The target was the rod shape-determining protein RodA from Neisseriaceae.

Target sequence: MQIDEIRDKQGLWIEEIDTGVIMVNGQQYIRPVCITTTEVLPLDKNAAEELTIEDFTQAMQEQPEVILIGTGSKHVFIHPRLTAQLAAKGIGVESMTTAAACRTFMVLRSEGRAVWAWLWPLTEEY

Starting nanobody, numbered sequentially along the chain: EVQLVESGGGLVQPGGSLRLSCAASGFTISDYHMSWVRQAPGKGLEWIGRIIPSGDTLYNPSLKSLVTISRDNSKNTLYLQMNSLRAEDTATYYCARRRERIRILGGETEYTEYWGQGTTVTVSS

Modelled complex:
């Protein structure tokens, strides 16, 4: 899979992550972000546990096939009520570490799938 | 050779303030992500915060209101300003050049780590 070919398809692609930082299309983000098919939107939530259904209004309107939730350095489950509400709209939801979410996003994107990702940057864990 | 040397620790009363310094040599601090980390007696390491090359700062949410990280690039020195200190802030404070870099395409994970010796802060009435 060639990096330039992915960029030429007018998609967002996640290049790398670093402690506190996510790099998307040459831009560094130092805060949680939602990555849609075409946009990187800032999130004003400190942790994935703070998500509510209101954070997914645009996703429920645009109907991606799957939402990935990258919860940072450690996998954290999100509220089951939230996943059930999205499943009722036909939207699959998977939570995982941010590194896993970024890799899964790129795989699904390369397959032409409509995938969105909510990503919290890695934290320094000691 | 990369070296980091912390200073400015000491005894301080509760409610007091203290500024720690980290003198860097062997590299230009404004080119790297720089972090402050502390370790209370008998406890594990606790991340305080990080400054990245752009000058943006990231903080541990539990400490965000108490600390400020800055640097003076002309002195190649990193600073940690601490305010409203409490007994639980008693710790050895370290500066570090530490990154976990994960390339999403290509699959490589890079981990680099340089630490100073630490400077001890004691908050006691």
């Amino acid at each position: 899979m060639q990096i330039d070919e992915i960029r030429d398809k007018q998609g967002l692609w996640i290049e790398e992550i670093d402690t506190g930082v996510i790099m998307v299309n040459g831009q560094q983000y130092i805060r949680p972000v939602c990555i849609t098919t075409t946009e990187v939107l800032p999130l004003d939530k400190n942790a994935a546990e703070e998500l509510t259904i209101e954070d997914f209004t645009q996703a429920m309107q645009e109907q991606p096939e799957v939402i990935l939730i990258g919860t940072g350095s450690k996998h954290v489950f999100i509220h089951p009520r939230l996943t059930a509400q999205l499943a009722a709209k036909g939207i699959g939801v998977e939570s995982m570490t941010t590194a896993a979410a970024c890799r899964t996003f790129m795989v699904l994107r390369s397959e032409g799938r409509a995938v969105w990702a909510w990503l919290w940057p890695l934290t320094e864990e000691y | 050779e990369v070296q980091l040397v912390e200073s400015g620790g000491g005894l301080v009363q509760p409610g007091g303030s203290l500024r720690l310094s980290c003198a860097a040599s062997g590299f230009t601090i404004s080119d790297y992500h720089m972090s402050w980390v502390r370790q209370a007696p008998g406890k594990g390491l606790e991340w305080i915060g990080r400054i990245i090359p752009s000058g943006d700062t990231l903080y541990n949410p539990s400490l965000k209101s108490l600390v400020t990280i800055s640097r003076d690039n002309s002195k190649n020195t990193l600073y940690l300003q601490m305010n409203s200190l409490r007994a639980e802030d008693t710790a050895t404070y370290y500066c570090a050049r530490r990154r976990e870099r994960i390339r999403i395409l290509g699959g490589e994970t890079e981990y680099t780590e340089y630490w100073g010796q630490g400077t001890t802060v004691t908050v006691s009435s």

All structures and outcomes were computed rather than measured, with each substitution judged by how a structure prediction model rated the interface.

## Step 1: R98L

R98L was evaluated first and was predicted to bind more weakly than the starting design, which remained the template. In CDR3, R98 had formed a salt bridge with target E124 and rested against target Y126. Leucine cannot keep that charge pair, a plausible cause of the loss, though the variant could not be placed reliably.

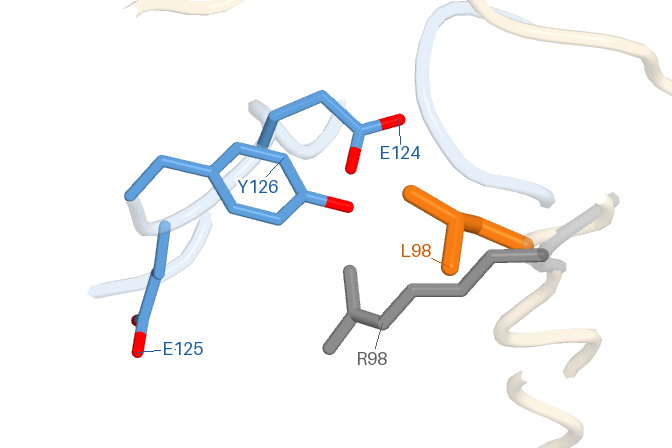
R98L beside target E124, E125 and Y126, with the old side chain gray, the new one orange and target residues blue. Each close-up shows one of several predicted models, with close polar atoms joined by dashes; the discussion ignores those that don't recur across predictions.

## Step 2: I102G

With I102G in place, the modelled binder underperformed the template. In CDR3, I102 had paired backbone to backbone with I17 on a target strand and packed against it. The variant's pose was uncertain, but glycine removes the side chain and loosens the backbone, so both interactions may have suffered.

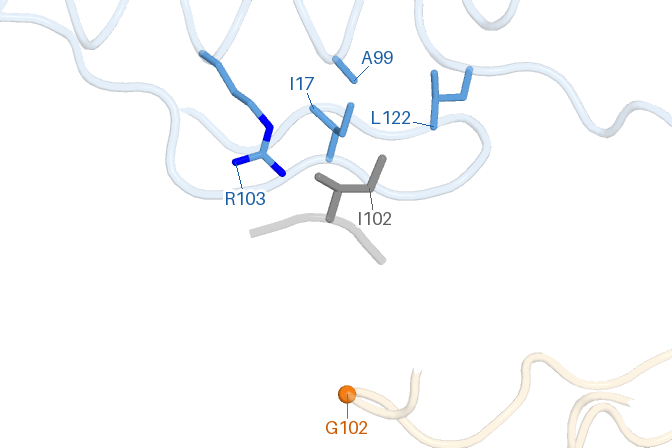
I102G, laid onto the template's pose, with target I17, A99, R103 and L122.

## Step 3: I104H

Set against the template, I104H ranked lower in predicted binding. This CDR3 isoleucine had nestled between target I14 to I17 and the target's helical C102, R103 and M106, its backbone hydrogen-bonded to target E15 and R103. No dependable pose emerged for histidine, whose polar ring probably suited this partly hydrophobic site poorly.

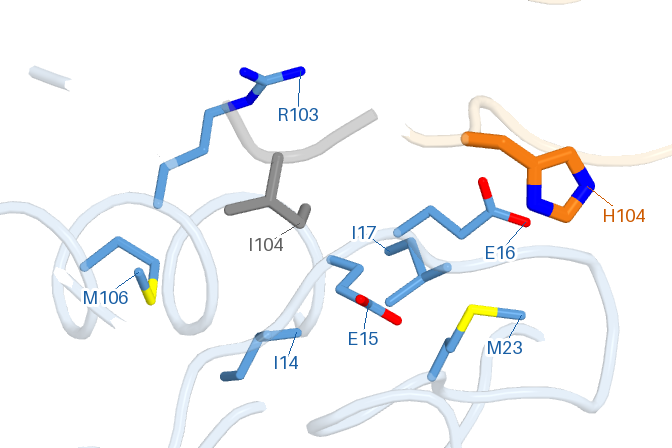
I104H, laid onto the template's pose, with target I14 to I17, R103 and M106.

## Step 4: D56G

In the D56G variant, predicted recognition of the target was poorer. D56 in CDR2 had leaned on I30 in a target loop. Losing that contact or making CDR2 more flexible could account for this, but the variant's placement was too uncertain to tell.

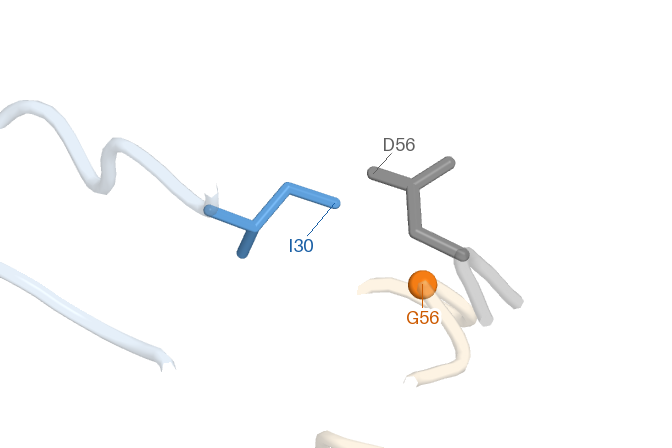
D56G beside target I30.

## Step 5: R50M+G107L

My read on the prediction for R50M+G107L was a probable loss in affinity. In CDR2, R50 had formed salt bridges with target D18 and E124, and lay against target T19, hydrogen-bonding to its backbone. G107 in CDR3 had only grazed target R103. I suspected the lost charge, but with two substitutions and no trustworthy pose, neither could be singled out.

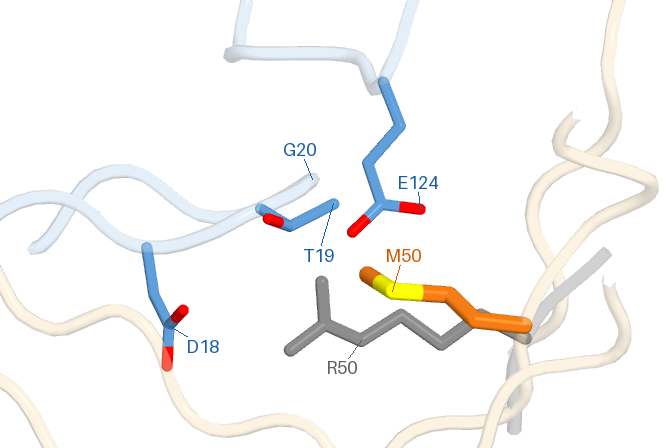
R50M with target D18, T19, G20 and E124.

## Step 6: I52L+G106T

On evaluation, I52L+G106T was predicted to bind more strongly, and it became the template. In CDR2, I52 had merely brushed target Q28 and I30, whereas L52 settled against V21 on a target strand. In CDR3, G106 had made no lasting contact, and T106 just reached target R103. Leucine's different branching may have improved the hydrophobic fit, but the gain belonged to the pair.

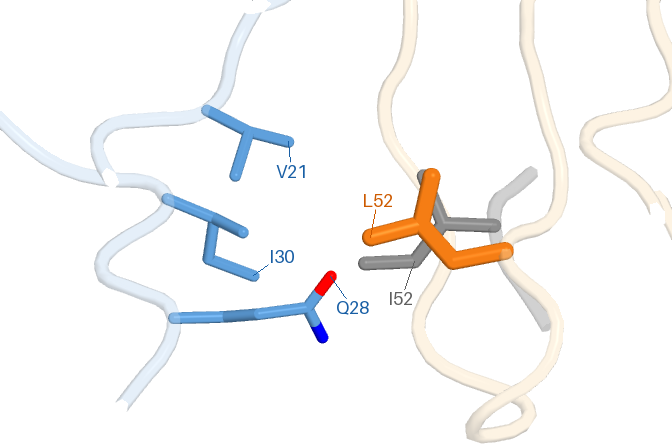
I52L with target V21, Q28 and I30.

## Step 7: R50K

With R50K in place, the modelled binder appeared to outbind the template, and the substitution was carried forward. R50 had by now lost its salt bridges and simply lay against target T19. K50 donated a hydrogen bond to that residue's backbone, suggesting that the shorter side chain placed its positive charge more usefully.

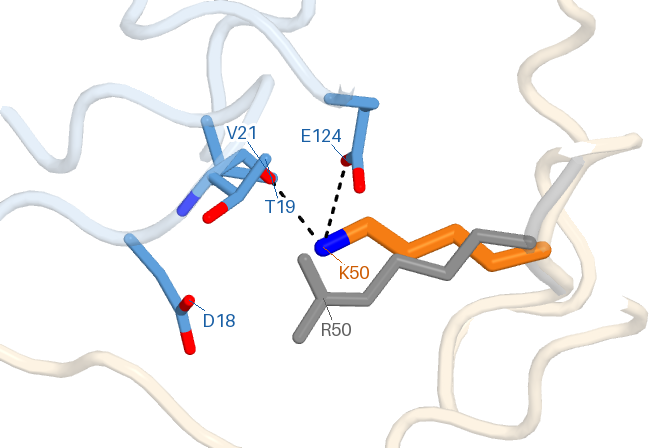
R50K with target D18, T19, V21 and E124.

## Step 8: T57Y+R101Q

T57Y+R101Q stood below the template in predicted binding and was dropped. T57 in CDR2 had no consistent contact, and Y57 only skimmed target I30. In CDR3, Q101 kept the arginine's packing against target E16 and added a hydrogen bond, but binder R99 lost its salt bridge to that glutamate. Weaker charge pairing may have mattered, although the tyrosine could also have contributed.

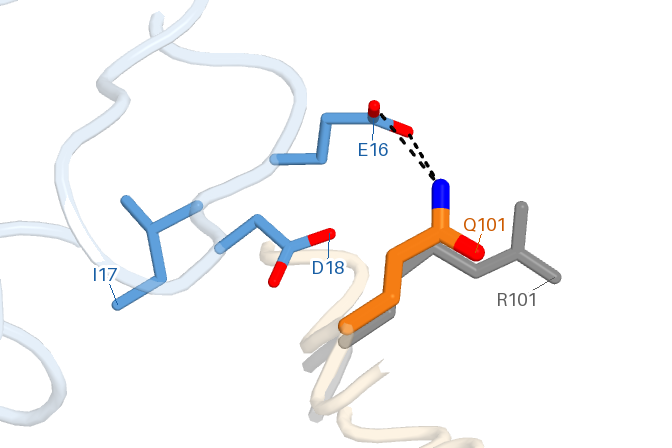
R101Q with target E16, I17 and D18.

## Step 9: L58K

In the L58K variant, computed recognition was far poorer. L58 in CDR2 had covered target G20 and I30, a small nonpolar patch formed by loops. The variant found no convincing pose, and the likely difficulty was bringing a charged group onto that patch.

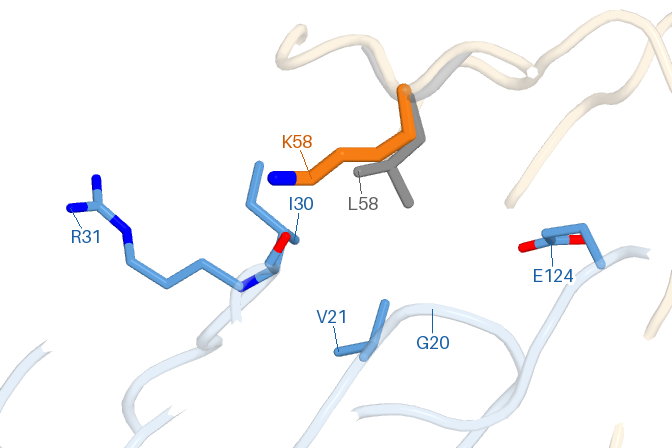
L58K, laid onto the template's pose, with target G20, V21, I30, R31 and E124.

## Step 10: R101K

I read the prediction for R101K as a probable loss in affinity. Like the arginine, K101 lay against target E16, and it even added a salt bridge there. The contacts did not explain the result, but positive charge alone was apparently not enough at this position.

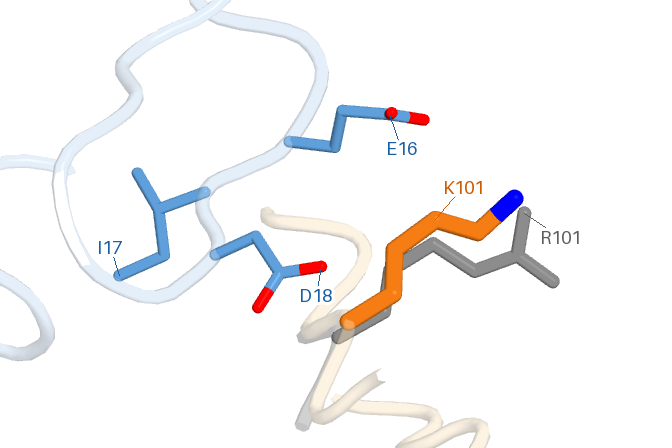
R101K with target E16, I17 and D18.

## Step 11: E100R

E100R was evaluated next and was predicted to bind far more strongly, becoming the template. This CDR3 position kept its backbone hydrogen bond to target D18, while the arginine added packing against target T19. Elsewhere, binder R98 gained a hydrogen bond to the backbone of target E125. Reversing the charge probably also relieved repulsion from the acidic target strand carrying E15, E16 and D18.

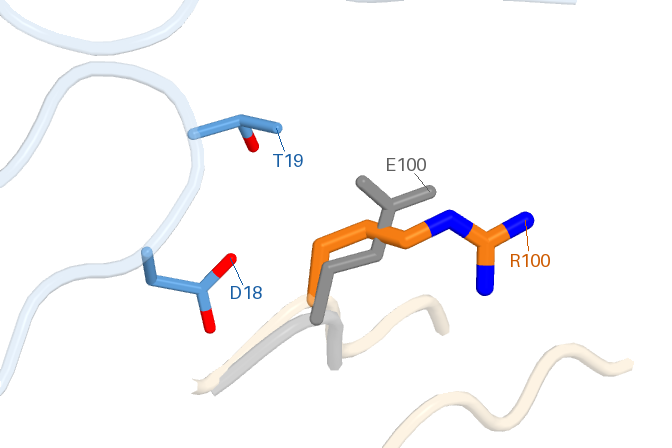
E100R with target D18 and T19.

## Step 12: R98Y

With R98Y in place, the modelled binder fell far short of the template. Y98 packed against target E125 and Y126 and hydrogen-bonded to the latter's backbone. However, the arginine's salt bridge to target E124 and its bond to the E125 backbone were gone, as was binder D56's hydrogen bond to target Q28. Together with R98L, this suggested that packing could not replace a positive charge beside the target's acidic tail.

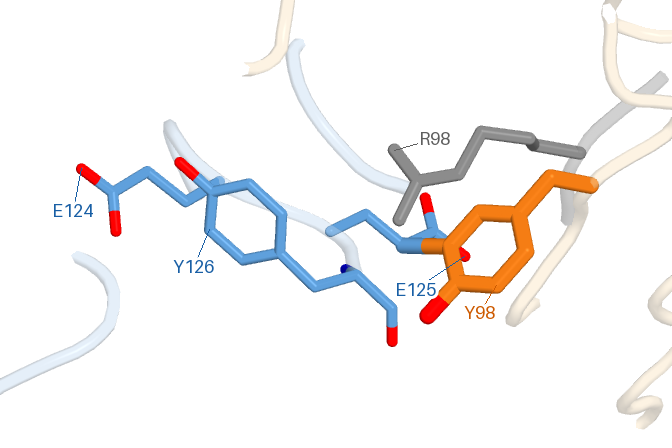
R98Y with target E124, E125 and Y126.

## Step 13: H33N

Against the template, H33N ranked far lower in predicted binding. H33 in CDR1 had rested on target D18, whereas N33 hydrogen-bonded to the backbone of target T19. The binder's framework residues V37, L45 and W47 all lost contact with target Y126. The histidine may therefore have helped maintain an orientation that seated the target's tail on the framework.

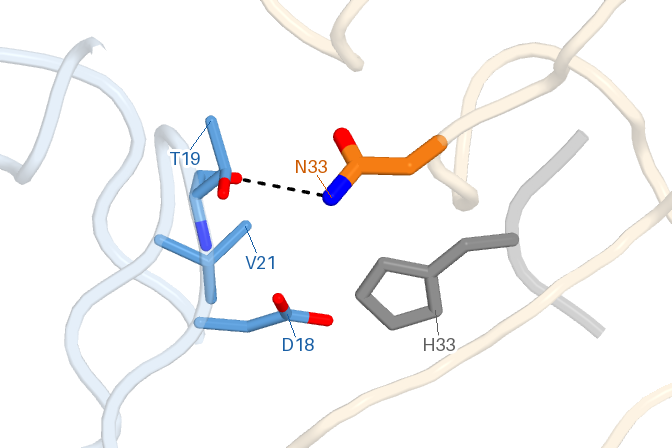
H33N with target D18, T19 and V21.

## Step 14: K50E

In the K50E variant, predicted recognition was much poorer. In the current template, K50 formed a salt bridge with target D18 and hydrogen bonds to both the backbone and side chain of target T19. The variant had no well-defined pose, but glutamate would be expected to repel D18 and could not donate those bonds.

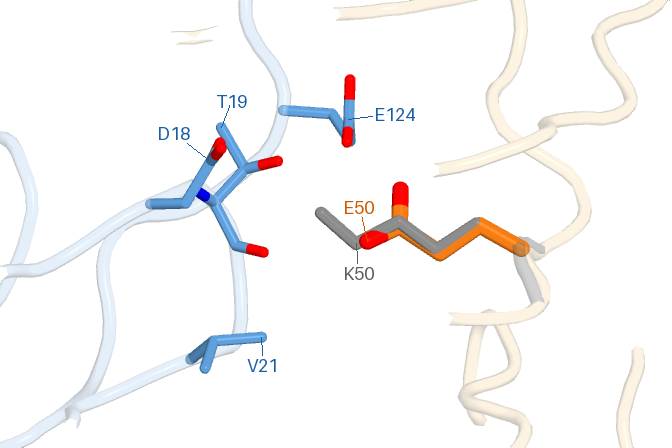
K50E, laid onto the template's pose, with target D18, T19, V21 and E124.

## Step 15: S54H+R103Y

My read on the S54H+R103Y prediction was probably a large loss in affinity. S54 in CDR2 had hydrogen-bonded to target Q28; H54 hardly touched it, and binder D56 lost its bond to Q28 too. In CDR3, binder R103 had only grazed target E15 and E16, while Y103 packed against E16. Either the disrupted hydrogen bonds or the charge lost near the acidic strand could have been responsible.

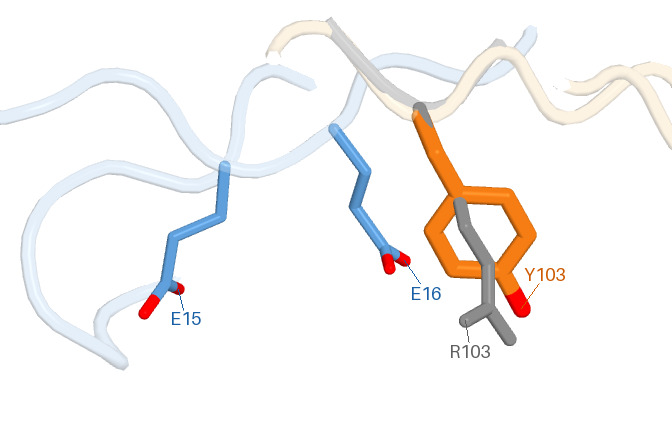
Binder R103Y with target E15 and E16.

## Step 16: H33A+L58I

When evaluated, H33A+L58I was predicted to bind far more weakly than the template. A33 gave up the histidine's contact with target D18 and found no stable replacement, while I58 covered target G20 and I30 as leucine had. That pointed toward position 33, in keeping with H33N, although L58I was never tested alone.

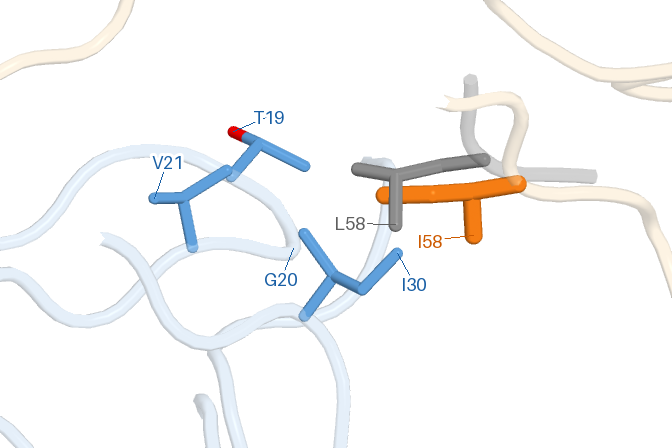
L58I with target T19, G20, V21 and I30.

## What the predictions favored

The highest-ranked variant carried R50K+I52L+E100R+G106T and was predicted to bind far better than the start, with a confidently modelled interface.

Final sequence: EVQLVESGGGLVQPGGSLRLSCAASGFTISDYHMSWVRQAPGKGLEWIGKILPSGDTLYNPSLKSLVTISRDNSKNTLYLQMNSLRAEDTATYYCARRRRRIRILTGETEYTEYWGQGTTVTVSS

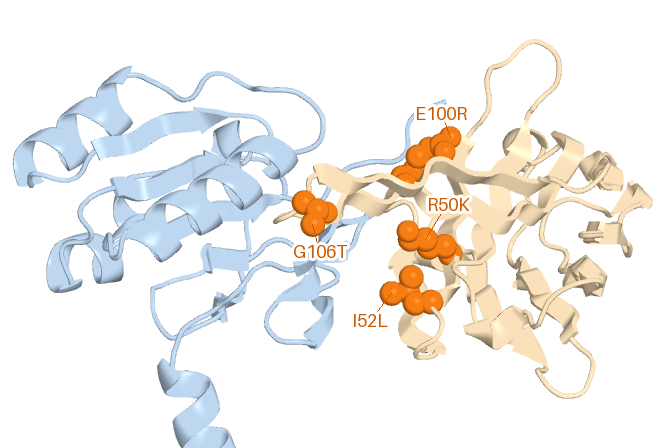
The whole final complex, with the target pale blue, the binder pale orange and side chains that differ from the start as orange spheres.

The predictions favored positive charge facing the target's acidic strand and tail. On the binder, that meant lysine at 50 for target D18 and T19, arginine at 98 for target E124, and arginines at 99 to 101 along target E16 to T19.

They also favored aliphatic side chains on the nonpolar patches. Binder I102 and I104 paired with the target strand through their backbones, while I104 and L105 reached the target helix at M106. Binder L52 covered target V21, and binder L58 covered target G20 and I30. Around these, the preferred design kept H33 against target D18, small polar residues at 54 and 56 bonded to target Q28, and the hydrophobic framework residues V37, L45, W47 and W115 around target Y126.

The changes to avoid, by these predictions, were acidic residues at binder positions 50 or 100, uncharged replacements at 98, lysine at 58 or 101, histidine at 104, glycine at 56 or 102, and smaller side chains at 33. A new hydrogen bond or salt bridge did not by itself signal a better design, particularly when contacts elsewhere were lost.